Scientist: The target is an ASCH domain-containing protein from Candidatus Amesbacteria, possibly just one domain of it: MDHVAIMNKKFGDLIAKILSGEKRIESRWSKNKIAPWGKVHPNDVIYFKQPGGNVEAKAEVEIVRQFERKDFNEARKLFSVPDAWTKNKNYCVLMWLKNPKKVSPFRINKSGFGSAAAWLSDFKISNGS

The starting design is an 82-residue minibinder: NSEVEEKDLTESERALYEALVKLTGSKEIALELIRMMRENGVGKPEEFLALAKAIVEFLKQNGIKPTKENVVKAFEFHFEPQ

Here is the predicted structure of the unmutated complex.
Amino acid sequence: MDHVAIMNKKFGDLIAKILSGEKRIESRWSKNKIAPWGKVHPNDVIYFKQPGGNVEAKAEVEIVRQFERKDFNEARKLFSVPDAWTKNKNYCVLMWLKNPKKVSPFRINKSGFGSAAAWLSDFKISNGS
Amino acid sequence: NSEVEEKDLTESERALYEALVKLTGSKEIALELIRMMRENGVGKPEEFLALAKAIVEFLKQNGIKPTKENVVKAFEFHFEPQ
């Protein structure tokens, strides 16, 4: 299954860090059971883009771990985030990445996924614009 | 002058400063963090230190060097209205 991850720009170019191997774990924290929760499996492909930008990289999922709020202390041992940043979250997905690669840039159309979506599961490349 | 100098630290800020220097490896970063603590009205130094530890580790795990610029950006994100 293919996914698109929209990366937070606040902390610089995280896609470059995925490509270099310096960032091996992608984390997603949510209030409700939304993608990627329950949607990501080993060997799935994640395509990465900046907000408002093109897809420019991909990686394969090596390991996926899921945590409910009661287990967030364990999740933070694997991937550190400040407690305050997750105070309104109930679900966490940690995804270990392998084989990161640059791809020829392409645009995607999010209109079928909702304008606020930061993760698109079951993505088909034919939906690119 | 909004800059924080080592000579102007309160006793509680002094203990925090020393811990932040150990955490970040930089007196400059530690002073800037104390400036941000004052500016944002954080009254509990132990809570601020715990936050700083979590942020520095978060940056490392994302492959982001904990430079003054990157640490400040992460704290600015923390203090933004959510």

How does it sit?

Colleague: It docks through helices 3 and 4 and the loop between them. These structures and outcomes are all computed, and only experiments could confirm them. I'll put "target" before the target's residues; the others are the binder's.

On helix 3, Phe58 lies against target Phe11, Phe79, Ser80, Val81 and Trp85. Gln61 hydrogen-bonds to the backbone of target Leu78 and Ser80, and Asn62 to target Lys23. The backbones of Ala54 and Gly63 bond to target Ser80 and Lys17, respectively. From helix 4, Phe77 touches target Lys10, Phe11 and Trp85, while Glu80 forms a salt bridge with target Lys10.

Scientist: What does the first round, E57D+Q61K+H78R, do?

Colleague: It scores far below the start, with no reliable binding position predicted. Glu57 rested against target Ser80, Gln61 bonded to the target's backbone, and His78 bonded to target Trp85. Aspartate shortens the first side chain, and the other two become long and positively charged. Any could be responsible. The start remains the working design.

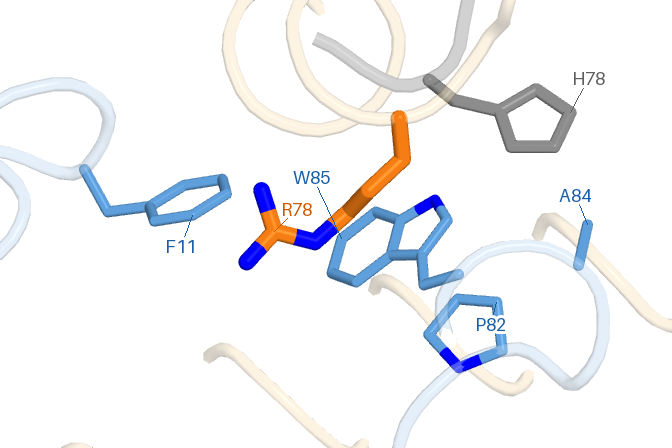
H78R, overlaid on the earlier pose near target Pro82, Ala84 and Trp85, with the old side chain gray, the new one orange and target residues blue. The close-ups each come from a single predicted structure, whose polar contacts are dashed; the text follows the consensus of the predictions, so the two can differ.

Scientist: And F77L alone?

Colleague: That scores below the working design and is dropped. Leucine reaches the same target Lys10, Phe11 and Trp85 as the ring did, and Leu59 and Lys73 gain contacts. However, Ile55 and His78 both lose target Trp85, including the histidine's hydrogen bond, which may outweigh the gains.

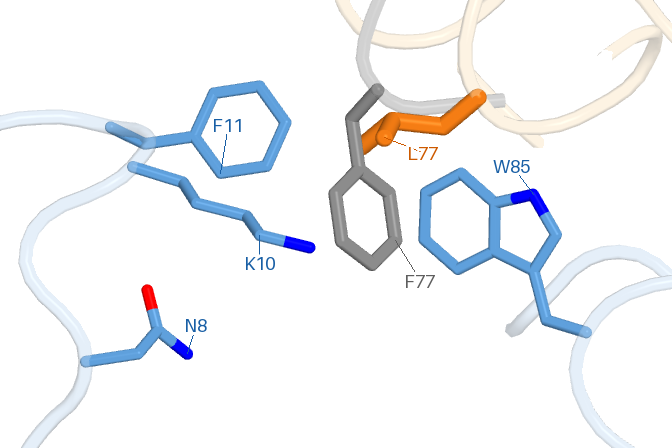
F77L beside target Lys10, Phe11 and Trp85.

Scientist: What about L51W+G63Y+I64H+A74I?

Colleague: The variant scores far below the working design and has no dependable pose. Leu51 touched target Pro82, Gly63 bonded to target Lys17, and Ile64 and Ala74 met target Phe11. Three positions grow and one turns polar, so crowding or lost hydrophobic contact is plausible.

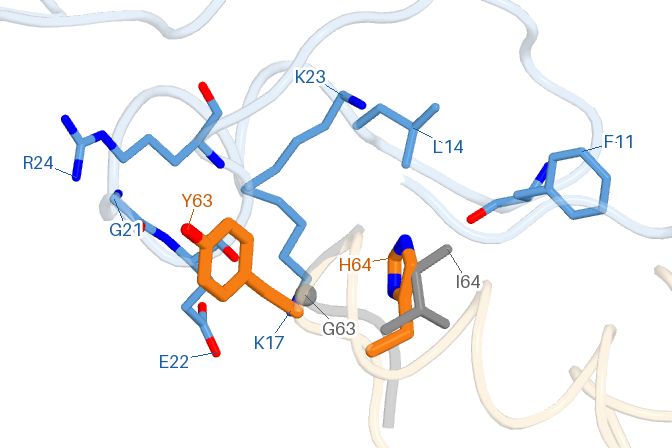
I64H and G63Y on the earlier pose, near target Phe11, Leu14, Lys17 and Lys23.

Scientist: Next is L51A+I64V+F77L.

Colleague: This scores above the start and becomes the working design. Ala51 only grazes target Pro82, Val64 keeps target Phe11 but gives up target Leu14, and Leu77 retains its three partners. Leu59 now meets target Phe11, Ala74 reaches target Trp85, and Lys73 bonds to the backbone of target Lys10, although His78 loses its hold on target Trp85. Since F77L alone did harm, the gain depends on one or both accompanying replacements. Perhaps the smaller side chains let the helices settle differently.

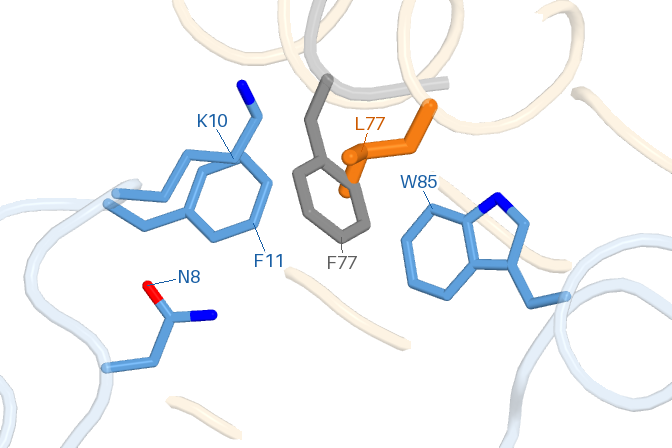
F77L in the triple variant, with target Lys10, Phe11 and Trp85.

Scientist: How does F58I+V64Q+L77M compare?

Colleague: It scores far below the working design, and its placement is uncertain. Isoleucine lacks the broad ring that spanned target Phe11, Phe79, Val81 and Trp85. Glutamine brings an amide where Val64 met target Phe11, and methionine makes position 77 more flexible. Their effects can't be separated.

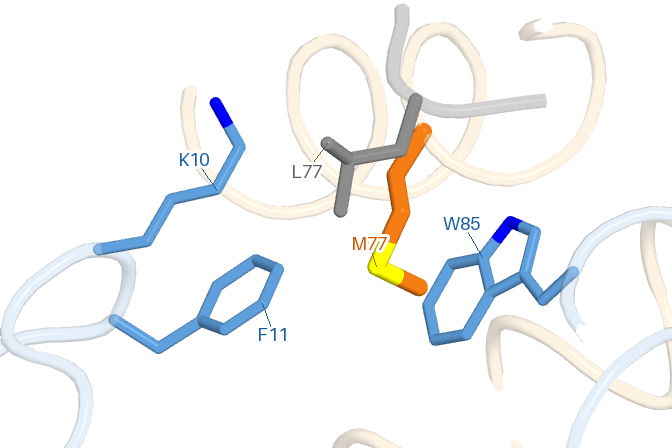
L77M on the earlier pose, by target Lys10, Phe11 and Trp85.

Scientist: What happens with G63W?

Colleague: On its own it scores far below the working design, leaving no credible docking. Gly63 bonded to target Lys17 through its backbone. Glycine permits turns that other residues strain to make, so tryptophan may distort the loop or simply not fit. Either would agree with the earlier variant carrying tyrosine here.

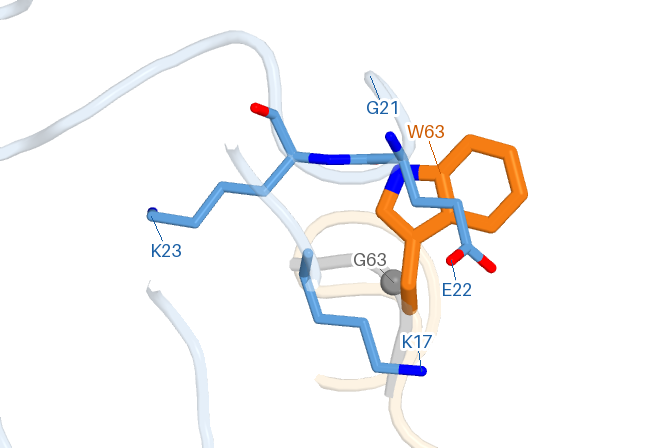
G63W on the earlier pose, near target Lys17, Glu22 and Lys23.

Scientist: And P81A, at the end of helix 4?

Colleague: It scores above the working design and is carried forward. Proline had no steady contact, whereas alanine nestles against target Ala84 and Trp85, though Ile55 loses target Trp85. Alanine also restores the backbone NH that proline lacks, so a more regular helix end may contribute.

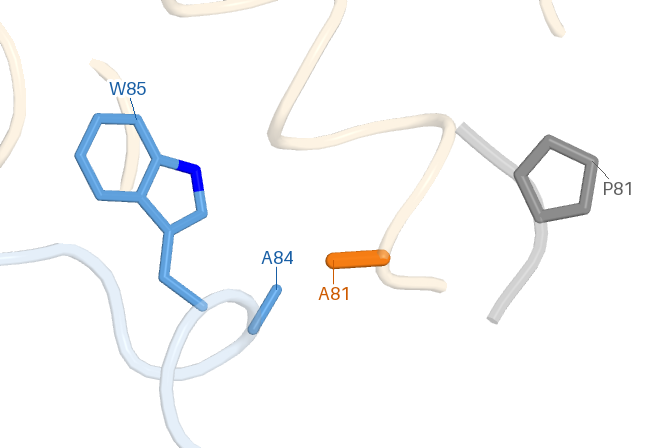
P81A beside target Ala84 and Trp85, with the old binder overlaid on the new pose.

Scientist: Then F58I+L59F+A74L?

Colleague: That combination scores far below the working design, with no trustworthy pose. Phe58, Leu59 and Ala74 all touched target Phe11. The replacements stay hydrophobic but remove one ring and add bulk beside it, which suggests that shape matters here as well as greasiness.

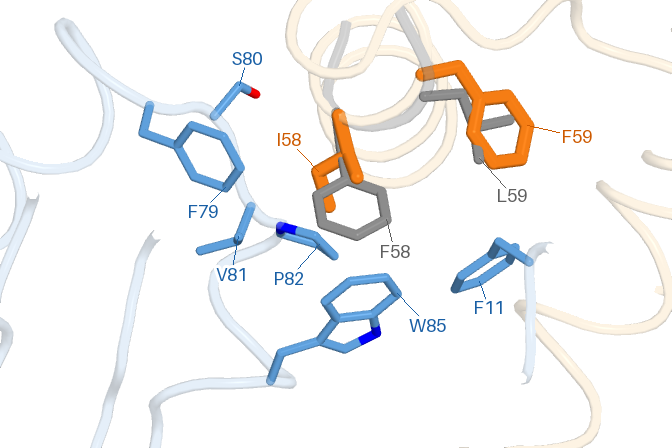
F58I and L59F on the earlier pose, by target Phe11, Phe79, Val81 and Trp85.

Scientist: What comes of E57M+V71I+F75V+H78M?

Colleague: It scores above the working design and takes its place. Met57 lies against target Ser80 as glutamate did, but without the charge. His78 had been only brushing the target, while Met78 settles onto target Ala84 and Trp85, a nonpolar surface suited to a flexible hydrophobic chain. Lys73 gains target Phe11, but Leu77 loses target Trp85 and Ala81 slips from both its partners. Positions 71 and 75 make no steady target contact before or after, so any effect is probably indirect. No single replacement can take the credit.

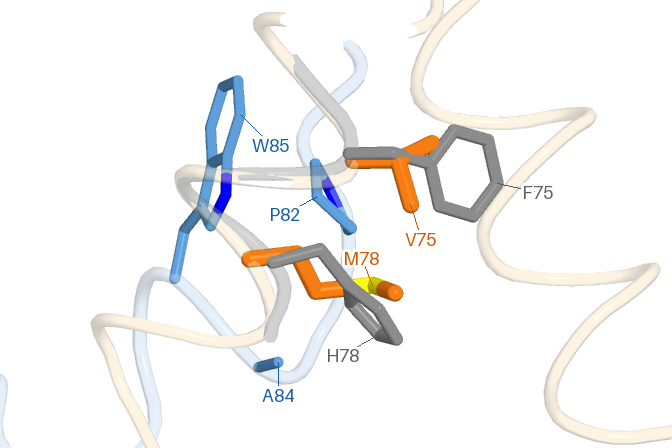
H78M and F75V, with target Pro82, Ala84 and Trp85.

Scientist: How about F58V+K60G+Q61W+K73L?

Colleague: The result scores far below the working design and can't be placed reliably. Phe58 shrinks, and the side chains that bonded to the target's backbone, Gln61 and Lys73, are both replaced. Lys60 hardly reached target Glu22, but glycine there could loosen helix 3.

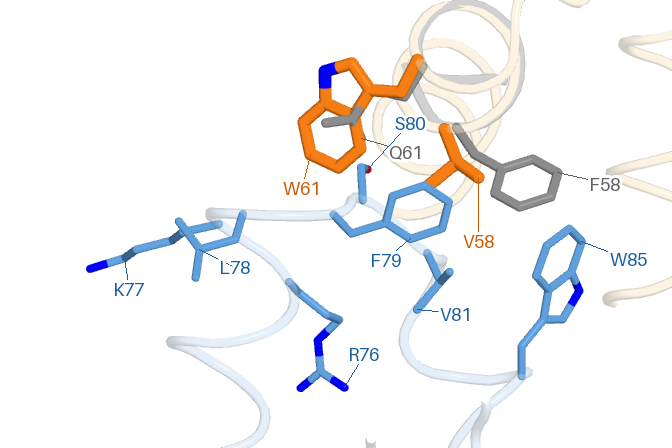
Q61W and F58V on the earlier pose, near target Leu78, Phe79, Ser80 and Trp85.

Scientist: And L59F+Q61L+V64A+L77M?

Colleague: This scores far below the working design too, without a convincing pose. Leucine cannot make Gln61's side-chain bonds to target Leu78 and Ser80. The other three positions all bordered target Phe11, so altered packing there is another candidate.

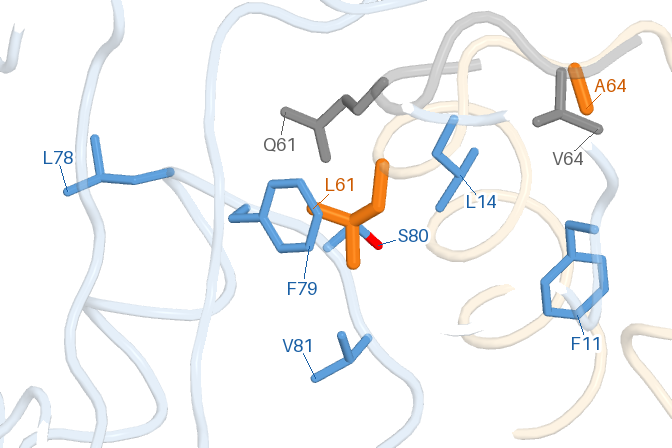
Q61L and V64A on the earlier pose, by target Phe11, Leu78, Phe79 and Ser80.

Scientist: Where does K73W+A74L+A81Y land?

Colleague: It scores far below the working design, and the docking is unresolved. Lys73 bonded to target Lys10, Ala74 sat against target Phe11 and Trp85, and Ala81 skimmed target Ala84 and Trp85. Enlarging all three may hold helix 4 away from the surface.

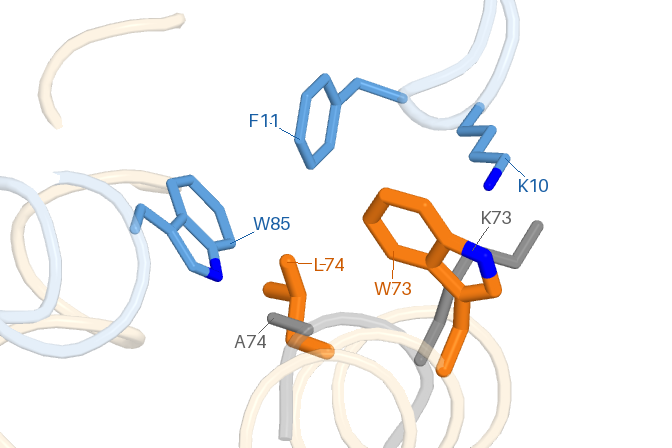
K73W and A74L near target Lys10, Phe11 and Trp85.

Scientist: What does L59I do by itself?

Colleague: It scores far below the working design. Leu59 touched target Phe11, but isoleucine makes no steady target contact. The pose shifts, Val64 also loses target Phe11, and Met78 loses target Ala84. The two side chains are isomers, but isoleucine branches closer to the backbone, which may spoil its reach or its fit in the helix.

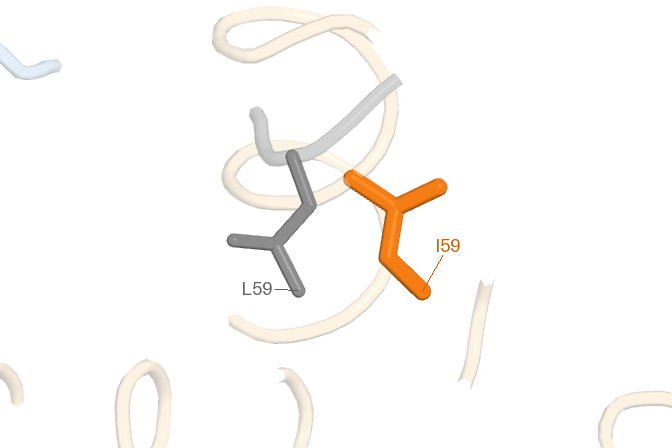
L59I, with the old binder overlaid on the new pose and no target residue near enough to draw.

Scientist: Next, A54F+M57L+F58Y+A74S?

Colleague: That scores far below the working design, with no clear binding position. Ala54 lay close to target Ser80 and Pro82, where a ring may not fit. Leucine changes the shape next to target Ser80, while Tyr58 and Ser74 bring hydroxyls toward the largely nonpolar patch around target Phe11 and Trp85. The cause remains open.

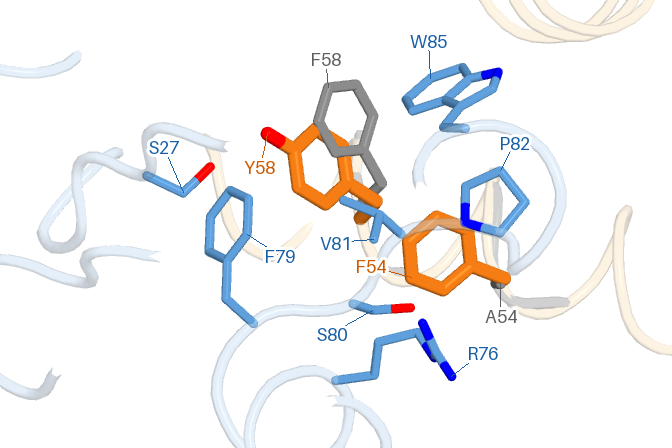
F58Y and A54F on the earlier pose, near target Phe79, Ser80, Pro82 and Trp85.

Scientist: What about L59F+K73N+Q82S?

Colleague: It scores about level with the working design, which stays. Phe59 keeps the contact with target Phe11, so a ring can be accommodated there. Asn73 loses the bond to target Lys10 and only grazes it and target Phe11. Position 82 trades a faint touch on target Ala84 for one on target Asn88. Possibly compensating, Asn62 gains packing against target Lys23 and Phe79, and Ala74's backbone bonds to target Trp85.

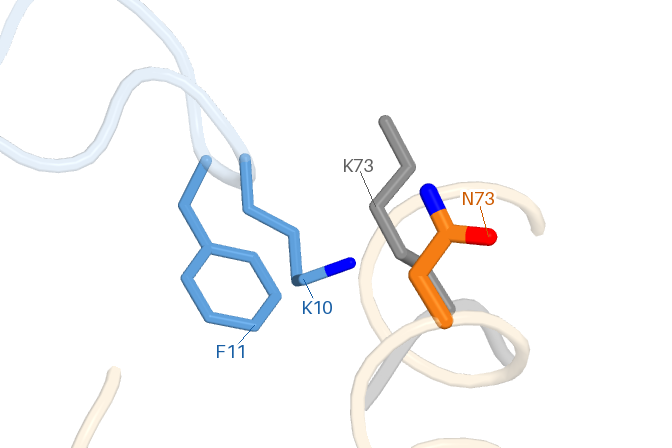
K73N beside target Lys10 and Phe11.

Scientist: And A51S+M57I+L77M+Q82R?

Colleague: The two score about the same, so the working design is unchanged. Ser51 still just skims target Pro82, Ile57 keeps target Ser80, and Arg82 only brushes target Lys87. Met77 adds target Trp85 to leucine's partners and Asn62 leans onto target Lys23, but Lys73 loses its packing against target Lys10 and Phe11. Those shifts may cancel. L77M is tolerated here, which points toward its companions in the earlier rounds.

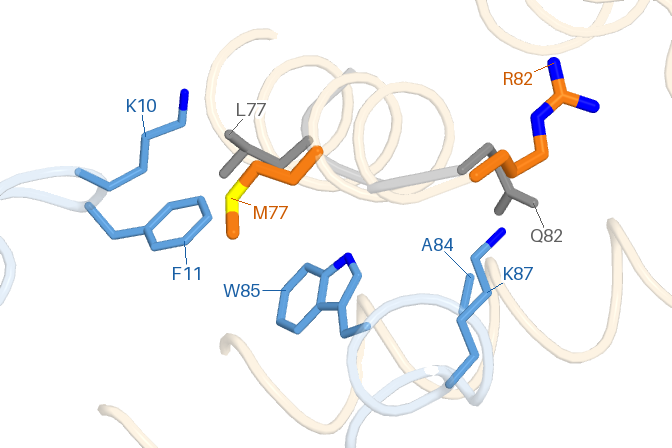
L77M and Q82R, with target Lys10, Phe11, Trp85 and Lys87.

Scientist: How does F58L+N70R+K73W fare?

Colleague: It scores far below the working design and yields no dependable pose. All three original residues touched target Phe11. Leucine offers less surface than the Phe58 ring, while arginine and tryptophan add bulk and Lys73's bond to target Lys10 may go.

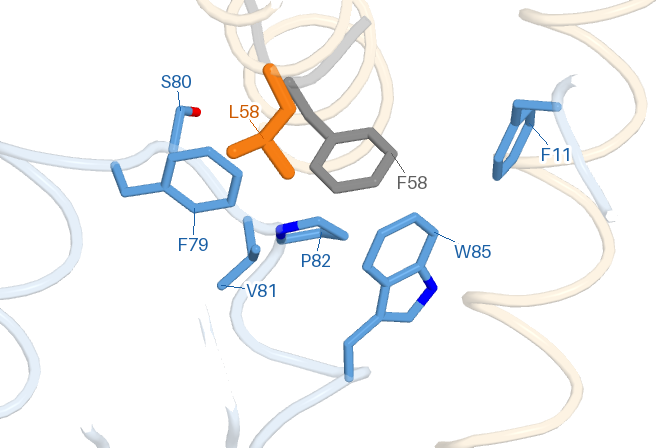
F58L on the earlier pose, among target Phe11, Phe79, Val81 and Trp85.

Scientist: And T10S?

Colleague: It scores essentially level with the working design and isn't kept. Neither threonine nor serine makes steady target contact from this binder loop, so losing a methyl group there seems to matter little.

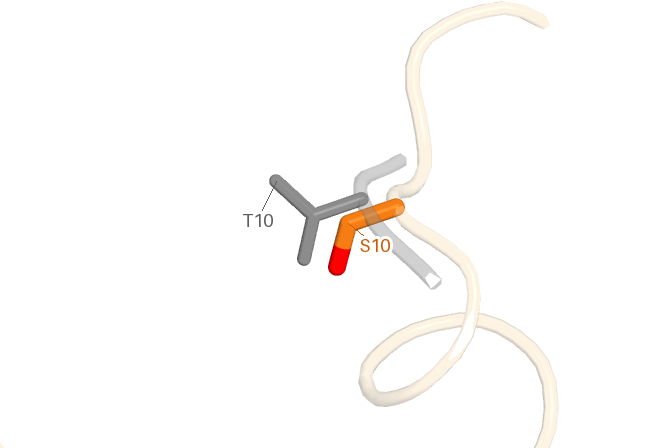
T10S, with no target residue near enough to draw.

Scientist: Which design comes out best overall?

Colleague: The one from round nine, carrying L51A+E57M+I64V+V71I+F75V+F77L+H78M+P81A. It scores far above the start, and its interface is predicted with confidence. Its sequence is: NSEVEEKDLTESERALYEALVKLTGSKEIALELIRMMRENGVGKPEEFLAAAKAIVMFLKQNGVKPTKENIVKAVELMFEAQ

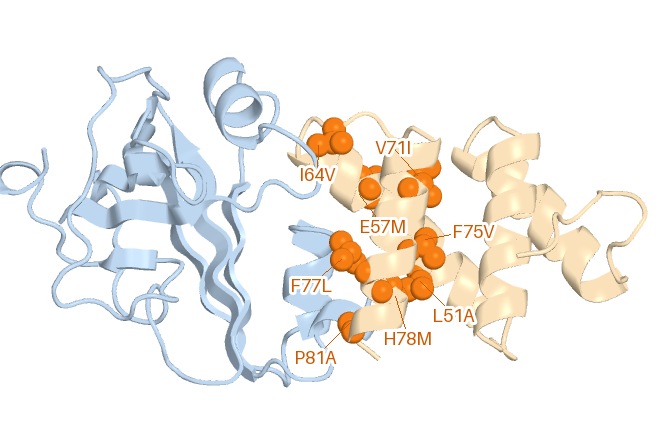
The final complex, with the target pale blue, the binder pale orange and side chains that differ from the start as orange spheres.

Scientist: So what does this target want from a binder?

Colleague: The predictions favor closely fitted, mostly hydrophobic cover for target Phe11 and Trp85. Phe58 spans both, and every variant replacing it scored far below the working design, although it was never changed alone. Around it they favor leucine or phenylalanine at 59, valine at 64, a small alanine at 74, leucine or methionine at 77 and methionine at 78. Alanine is preferred to proline at 81.

Along the edge, they favor keeping the hydrogen bonds from Gln61, Asn62 and the backbones of Ala54 and Gly63. Positions 51, 57 and 82 look more forgiving.

The clearest things to avoid are tryptophan at 63 and isoleucine at 59, each very damaging alone. Bulk at 54 or 74, tryptophan at 73 and loss of Gln61 are suspect, but only from combined replacements. Context matters too: Leu77 is unfavorable alone, yet belongs to the best predicted interface.